# Designing an antibody Fv against a Bacillales CRM domain-containing protein

Target, a CRM domain-containing protein or one domain of it: MLTGPQKRFLRKEAHGLQPIFQVGKGGVNPNMVSQISDALLARELLKVSVLQNCEVPKEEVAEMLSERTGSELVQLIGRTIILYKESHKNKQIELP

Starting antibody Fv: VH: QVQLQESGPGLVKPSQTLSLTCSFSGFSSPSDRLAFGWIRQPSGKGLEWLAYISSQGNTFYNPSLKSRLTISKDTSKNQVSLKITSVTAADTAVYFCARLLGLQMDYWGQGTLVTVSS VL: DIQMTQSTSSLSASVGDRVTITCRASQRIDSYLAWYQQKPGKAVKLLIYYANKLQSGVPSRFSGSGSGTDYTLTISSLQQEDFATYFCQQFSRIPFTFGQGTKLEIK

Modelled complex:
């Protein structure tokens, strides 16, 4: 439920971030979903890269990650996925 | 109470477009946060996944029917729709809509029979 | 596409029996598997998700197990209301394919 201004803000906040997860040939597995969920709880905003050898289309990867972690898909640009989830425990980002 | 109700034309002639509507109500989440899918079952046969529309409005289709399918959601009417173009007898089936949560289909409608016959 | 195979198309069993229904995927699906119950004239019911997690409101006699490509649904003590067709479905890759179904008939 992010607004256009909120997405633009989050894309700006993510600009300097490096991907901390890579999705490879095996696609999205439950362990990766768990690790991304923990990272979202700690950081609220992160990047995931989809490696060239991933056989799952990048749009499907982005959707599976967003729906499975309960996060917002901020952007899919190239092969980089930006996810956001508000953390009540570690709130760091104030949305406009 | 959660409700999903499919409606459709009952009978469609070959080459026409099949239009299906699923009316939904009773979910605690706002309508713009709900994800839905369509599934069909030909008489005496298994289930075939057709399409889904995500909570964020992104659409995904079974590749075997992709060029013929369009899924959409109208949050103001609490409806999800599916269109199938250029139907043949192979499209005769019971059509179900379902709510997706984390990609599991946790609530299904009762289904509606569509027959394609000349 | 990932093919889901339920090798048994029908089973007969008595009330009280332990019943096992199997499902095999053509490639690894990493426990992205659900089990459904379908009865004539009723909405399809989700029983098990993530291979082994019981859906809210489903009796504890239902359980799921398996990993990789091989999965099972178990009914520990069959009841009269368990007469139905059971389907597995994978959620690993689009299209999210179903098994052919196993019809459970109660003697």
């Amino acid at each position: 439920m992010l607004t256009g201004p909120q997405k633009r803000f989050l894309r700006k906040e993510a600009h300097g971030l490096q991907p901390i997860f890579q999705v490879g040939k095996g696609g999205v597995n439950p362990n990766m979903v768990s690790q991304i969920s923990d990272a979202l709880l700690a950081r609220e905003l992160l990047k995931v890269s989809v490696l060239q050898n991933c056989e799952v289309p990048k749009e499907e990867v982005a959707e599976m990650l967003s729906e499975r972690t309960g996060s917002e898909l901020v952007q899919l640009i190239g092969r980089t996925i930006i996810l956001y989830k508000e953390s009540h425990k570690n709130k760091q980002i104030e949305l406009p | 109470q959660v409700q999903l109700q499919e409606s459709g034309p009952g009978l469609v002639k070959p080459s026409q477009t099949l239009s299906l509507t699923c009316s939904f109500s009773g979910f605690s989440s706002p309508s713009d946060r709900l994800a839905f899918g369509w599934i069909r079952q030909p008489s005496g046969k298994g289930l075939e996944w057709l399409a889904y529309i995500s909570s964020q409005g992104n659409t995904f289709y079974n590749p075997s029917l992709k060029s013929r399918l369009t899924i959409s959601k109208d949050t103001s009417k609490n409806q999800v729709s599916l269109k199938i173009t250029s139907v043949t007898a192979a499209d005769t089936a019971v059509y179900f809509c379902a709510r997706l949560l984390g990609l599991q289909m946790d609530y299904w409608g009762q289904g509606t029979l569509v027959t394609v016959s000349s | 596409d990932i093919q889901m195979t339920q090798s048994t198309s029908s089973l007969s069993a008595s009330v009280g029996d332990r019943v096992t229904i199997t499902c095999r995927a053509s490639q690894r699906i990493d426990s992205y598997l659900a089990w459904y119950q379908q009865k004539p004239g009723k909405a399809v019911k989700l029983l098990i998700y993530y291979a082994n997690k019981l859906q809210s409101g489903v009796p504890s006699r239902f359980s799921g197990s398996g990993s990789g490509t091989d999965y099972t649904l178990t009914i520990s003590s069959l009841q009269q209301e368990d007469f139905a067709t059971y389907f597995c479905q994978q959620f690993s890759r689009i299209p999210f394919t179903f098994g052919q179904g196993t019809k459970l008939e109660i003697k």

The site centers on a helical stretch of the target carrying acidic E60, E63 and E67, nonpolar M64 and basic R68. Target M1, P30, V56, E72 and L73 lie around it. Numbering is sequential along each chain and follows no antibody scheme.

All structures and binding outcomes here are computed predictions, not measurements. Each design is made from and compared with the template, the best design so far.

## Light-chain S to I at position 92

Light-chain S92 grazes target M64. What does a larger, nonpolar isoleucine do here?

Result: The mutation is predicted to be harmless but brings no gain, so the template stays. The isoleucine only brushes target M64 and R68, probably burying little surface. Light-chain Y32 gains contact with target V28, while heavy-chain Y52 loses its hydrogen bond to target E63.

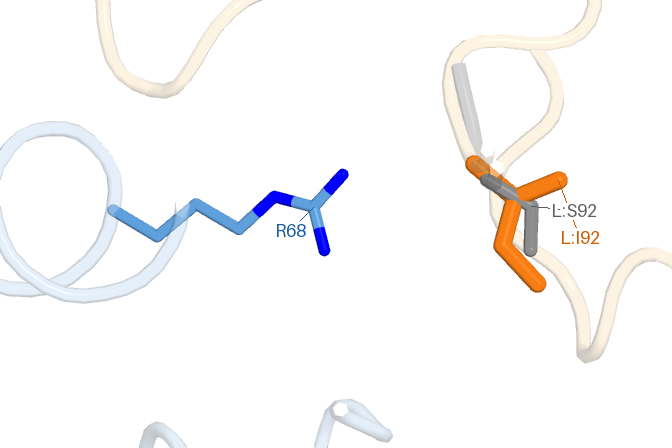
Light-chain S to I at position 92 beside target R68, with the old side chain gray, the new one orange and the target blue. These views use one predicted model apiece and draw its polar contacts as dashes; the text follows the consensus of the predictions, so the two can differ.

## Heavy-chain Q to F at position 56

Heavy-chain Q56 hydrogen-bonds to target S66 and rests against L73. How does phenylalanine compare?

Result: It is a far poorer predicted binder and is set aside. No reliable pose emerges, but a rigid ring that cannot make glutamine's hydrogen bonds may fit this edge badly.

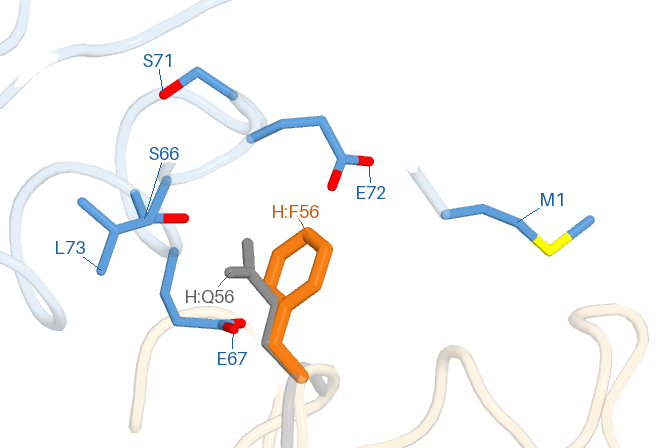
Heavy-chain Q to F at position 56, overlaid on the template pose, with target M1, S66, E67 and S71 to L73.

## Heavy-chain Q to S at position 56

What if the same glutamine, touching target S66 and L73, becomes a small, polar serine?

Result: This is a predicted loss, and glutamine stays. The pose is uncertain, but the two substitutions together suggest that the position needs both reach and a polar tip.

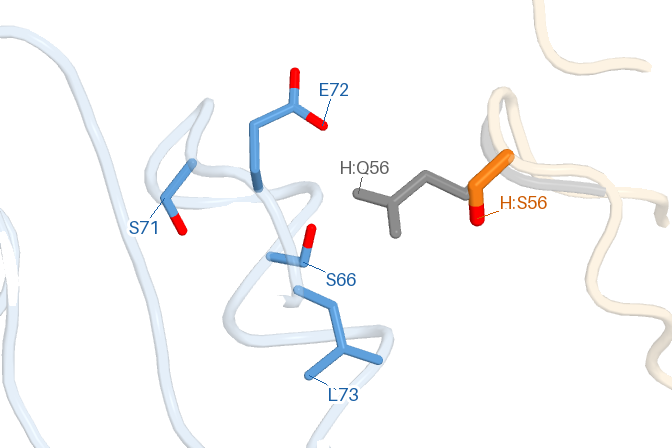
Heavy-chain Q to S at position 56, overlaid on the template pose, with target S66 and S71 to L73.

## Heavy-chain R to K at position 33

Heavy-chain R33 lies against target M1 and forms a salt bridge with E72. What happens when lysine carries the charge?

Result: Predicted binding is about the same, and the template stays. Lysine only skims both residues, which suggests that the salt bridge contributes little.

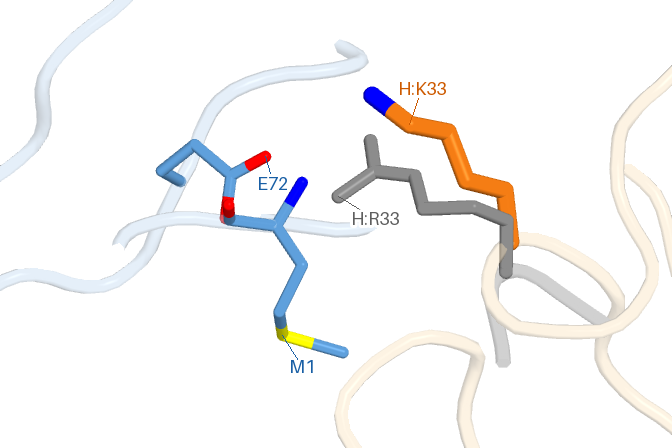
Heavy-chain R to K at position 33, with target M1 and E72.

## Heavy-chain F to L at position 60; light-chain Y to G at position 50 and I to L at position 94

Heavy-chain F60 contacts target E60 and E63, light-chain Y50 grazes target R68, and light-chain I94 rests on target E60. What follows when all three change?

Result: The combination is predicted to impair binding and is dropped. Removing two aromatic rings may cost packing, but there is no dependable pose and no single mutation can be blamed.

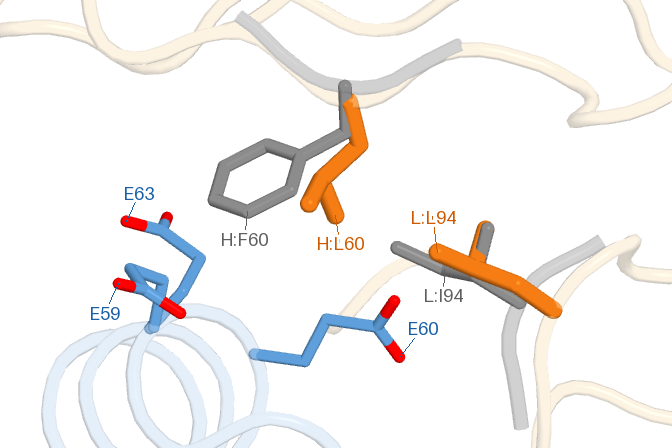
Heavy-chain F to L at position 60 and light-chain I to L at position 94, overlaid on the template pose, with target E59, E60 and E63.

## Light-chain Y to Q at position 32

Light-chain Y32 lies against target N29, P30 and R68. How does glutamine fare there?

Result: The mutation is predicted to be harmful and is not kept. Its contacts are uncertain, though a flexible amide probably offers less packing surface than a ring.

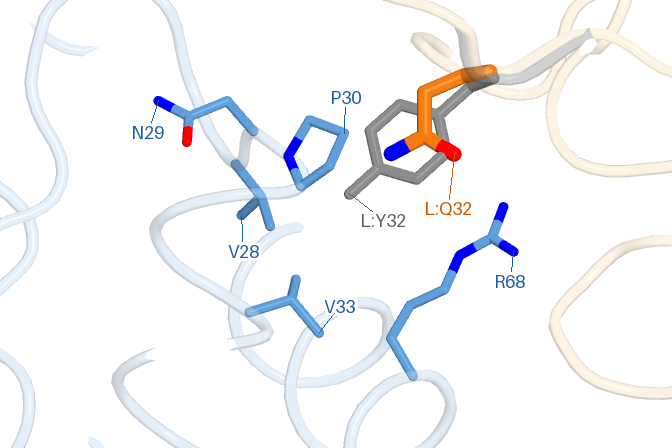
Light-chain Y to Q at position 32, overlaid on the template pose, with target V28 to P30, V33 and R68.

## Light-chain F to P at position 91

Light-chain F91 makes only glancing contact with target R68. What does proline do in its place?

Result: A large predicted loss leaves the template unchanged. No pose is trustworthy, and the faint original contact does not explain the drop. Phenylalanine may support the shape of CDR-L3, whose backbone proline could distort.

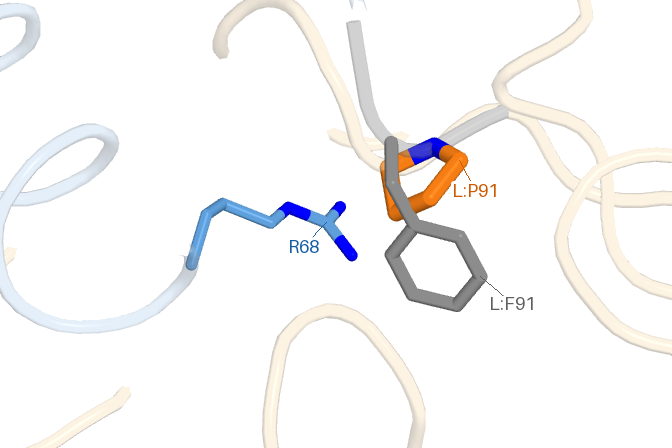
Light-chain F to P at position 91, overlaid on the template pose, with target R68.

## Light-chain F to M at position 91, S to R at position 92 and R to Y at position 93

Light-chain F91 and S92 brush target R68 and M64 respectively, while light-chain R93 leans on target V56. What comes of replacing this whole stretch?

Result: The design is a much poorer predicted binder and is discarded. The loop may change shape, but the pose is unresolved and the three effects cannot be separated.

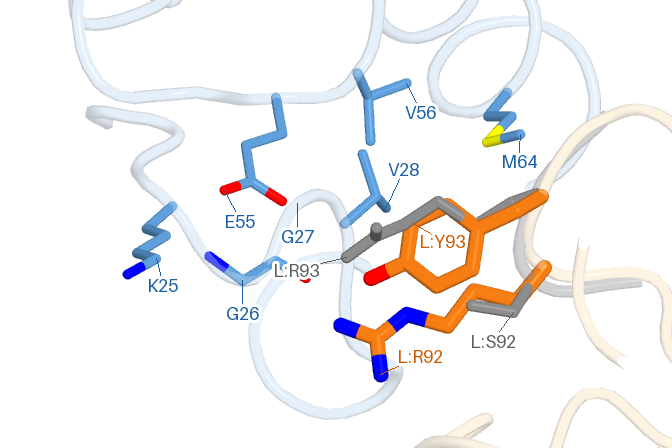
Light-chain S to R at position 92 and R to Y at position 93, overlaid on the template pose, with target K25 to V28, E55, V56 and M64.

## Light-chain Y to A at position 32

What if the tyrosine touching target N29, P30 and R68 becomes alanine?

Result: This is predicted to impair binding, so tyrosine remains. The modelled placement is unreliable, but a methyl group presumably cannot span the surface the ring covers.

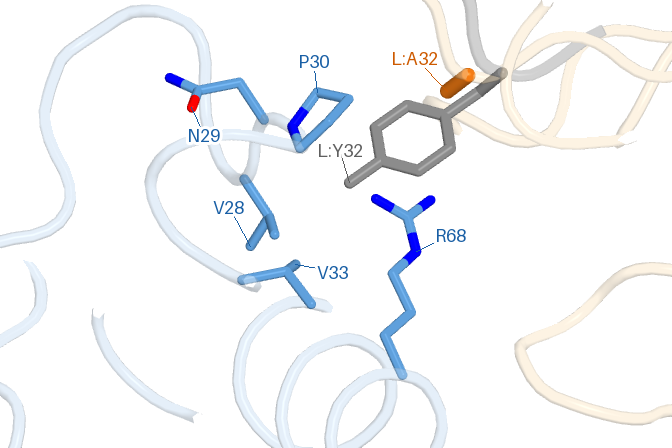
Light-chain Y to A at position 32, with target V28 to P30, V33 and R68.

## Heavy-chain G to K at position 102

Heavy-chain G102, in CDR-H3, lightly touches target E67 and R68. What does a long, positive side chain do here?

Result: It brings a large predicted gain, and this design becomes the template. Lysine itself only grazes target E67, and the new bonds appear elsewhere. Light-chain R93 forms a salt bridge with target E60, and the backbones of light-chain S92 and I94 hydrogen-bond to target R68 and E60 respectively. Heavy-chain Q56 loses its bond to target S66. The charge may suit the acidic helix, or replacing glycine may steady the loop and reseat the antibody.

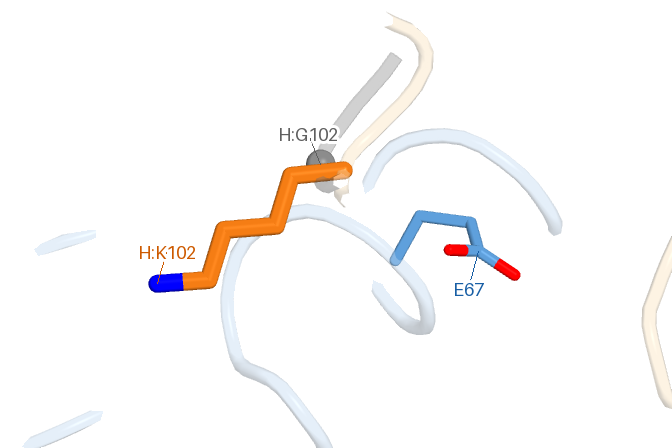
Heavy-chain G to K at position 102, with target E67.

## Light-chain Y to T at position 32

In the new template, light-chain Y32 contacts target P30 and R68. How does threonine, which also has a hydroxyl, compare?

Result: It is predicted to be very harmful and is not adopted. Threonine packs against target P30 but not R68. Light-chain D30 loses its packing with target P30, and light-chain S92 and R93 lose their new bonds. Added contacts from heavy-chain S54, S55 and K102 to target E67 or R68 do not compensate. The ring may help seat the light chain.

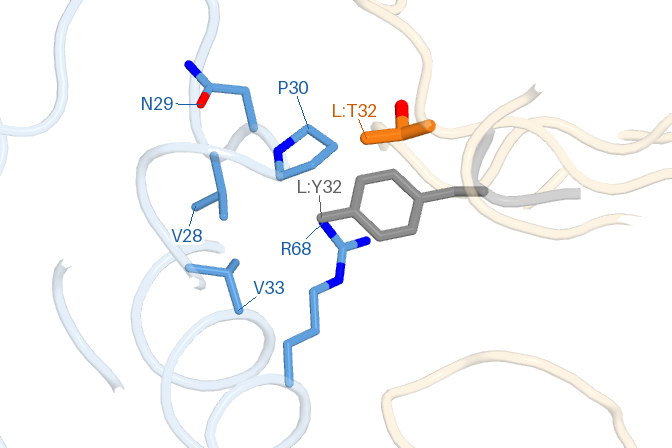
Light-chain Y to T at position 32, with target V28 to P30, V33 and R68.

## Heavy-chain D to Y at position 32

Heavy-chain D32 just reaches target M1. What is the effect of tyrosine?

Result: The mutation is predicted to be neutral, and the template stands. The ring settles against target M1, but this contact at the chain's end apparently adds little alone.

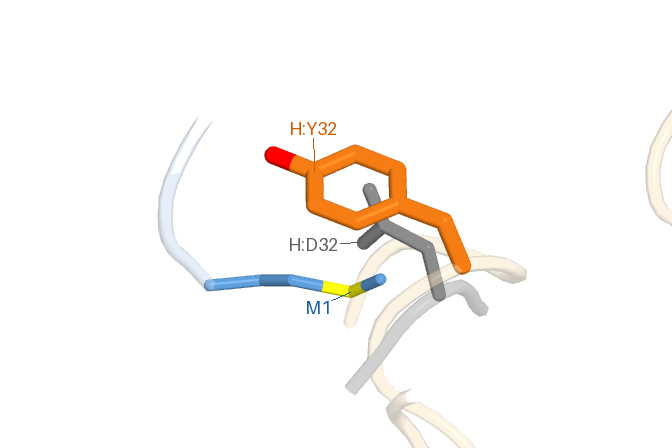
Heavy-chain D to Y at position 32, with target M1.

## Light-chain I to L at position 94

Light-chain I94 touches target E60 and M64, and its backbone hydrogen-bonds to that glutamate. What does leucine do on its own?

Result: It is predicted to improve binding and joins the template. Leucine keeps the same contacts, while light-chain F96 loses its packing with target M64, so contacts do not explain the gain. The different branching may fit more comfortably. The earlier triple mutant containing this leucine may have suffered from its other mutations or its different template.

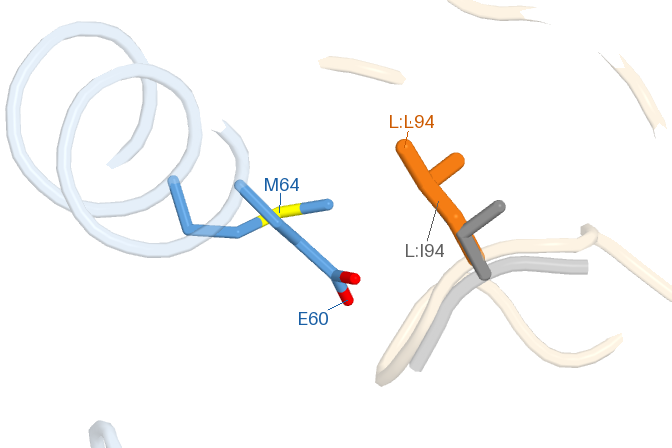
Light-chain I to L at position 94, with target E60 and M64.

## Heavy-chain S to L at position 55 and Q to G at position 56; light-chain R to M at position 93

Heavy-chain S55 skims target M1 and E67, and heavy-chain Q56 skims target M1, K7, E72 and L73. Light-chain R93 contacts target V56 and forms a salt bridge with E60. How do the three replacements fare together?

Result: The predicted loss is large, and the template holds. No convincing pose is found. Methionine cannot form the salt bridge and glycine may loosen CDR-H2, but neither effect is isolated.

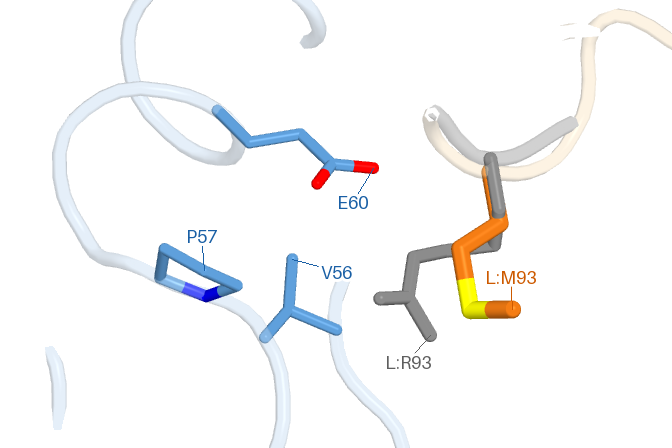
Light-chain R to M at position 93, overlaid on the template pose, with target V56, P57 and E60.

## Heavy-chain D to F at position 32, S to N at position 54 and Q to I at position 104

Heavy-chain D32 and S54 graze target M1 and E63 respectively, while heavy-chain Q104 has no consistent target contact. What do these mutations do in combination?

Result: The design is a better predicted binder, and all three carry forward. Phenylalanine rests on target M1, asparagine packs against and hydrogen-bonds to target E63, and isoleucine makes no lasting target contact. Since tyrosine at heavy-chain position 32 meets target M1 without benefit, the new hydrogen bond is a plausible contributor, but the credit belongs to the set.

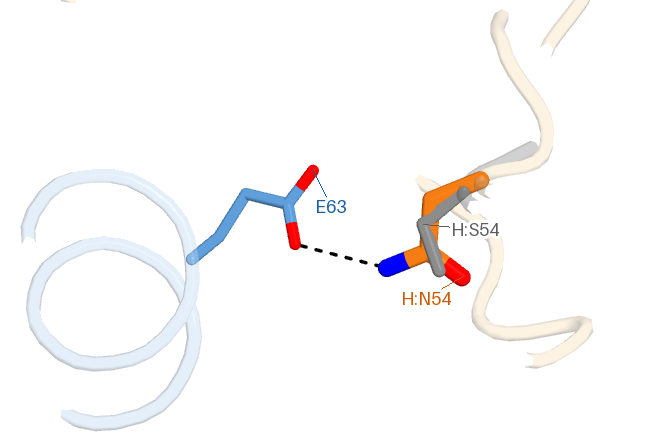
Heavy-chain S to N at position 54, with target E63.

## Which design comes out best?

The last template is a far better predicted binder than the start, with a confidently modelled interface. It carries the new residues heavy-chain F32, N54, K102 and I104, and light-chain L94.

Its sequence: VH: QVQLQESGPGLVKPSQTLSLTCSFSGFSSPSFRLAFGWIRQPSGKGLEWLAYINSQGNTFYNPSLKSRLTISKDTSKNQVSLKITSVTAADTAVYFCARLLKLIMDYWGQGTLVTVSS VL: DIQMTQSTSSLSASVGDRVTITCRASQRIDSYLAWYQQKPGKAVKLLIYYANKLQSGVPSRFSGSGSGTDYTLTISSLQQEDFATYFCQQFSRLPFTFGQGTKLEIK

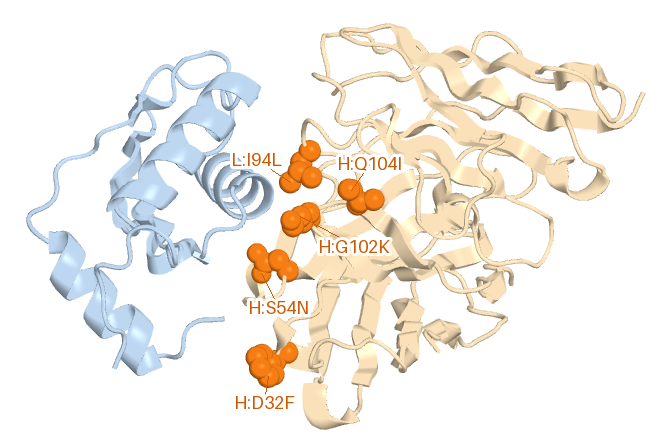
The final complex, with the target pale blue, the binder pale orange and side chains that differ from the start as orange spheres.

## What does this target want from a binder?

The predictions favor positive charges and hydrogen-bond donors along the acidic helix: light-chain R93 at target E60, heavy-chain Y52 and N54 at target E63, and heavy-chain K102 near target E67. Nonpolar packing accompanies them, with heavy-chain L103 and light-chain L94 on target M64, and heavy-chain F60 on target E59 and E63.

At target R68, they favor the aromatic ring of light-chain Y32 and backbone hydrogen bonds from light-chain F91 and S92. Near target L73, they prefer a long, polar side chain such as heavy-chain Q56. Heavy-chain positions 32 and 33, by target M1, appear more tolerant.

The predictions argue against smaller, nonaromatic residues at light-chain position 32, phenylalanine or serine at heavy-chain position 56, proline at light-chain position 91, and replacing light-chain positions 91 to 93 all at once.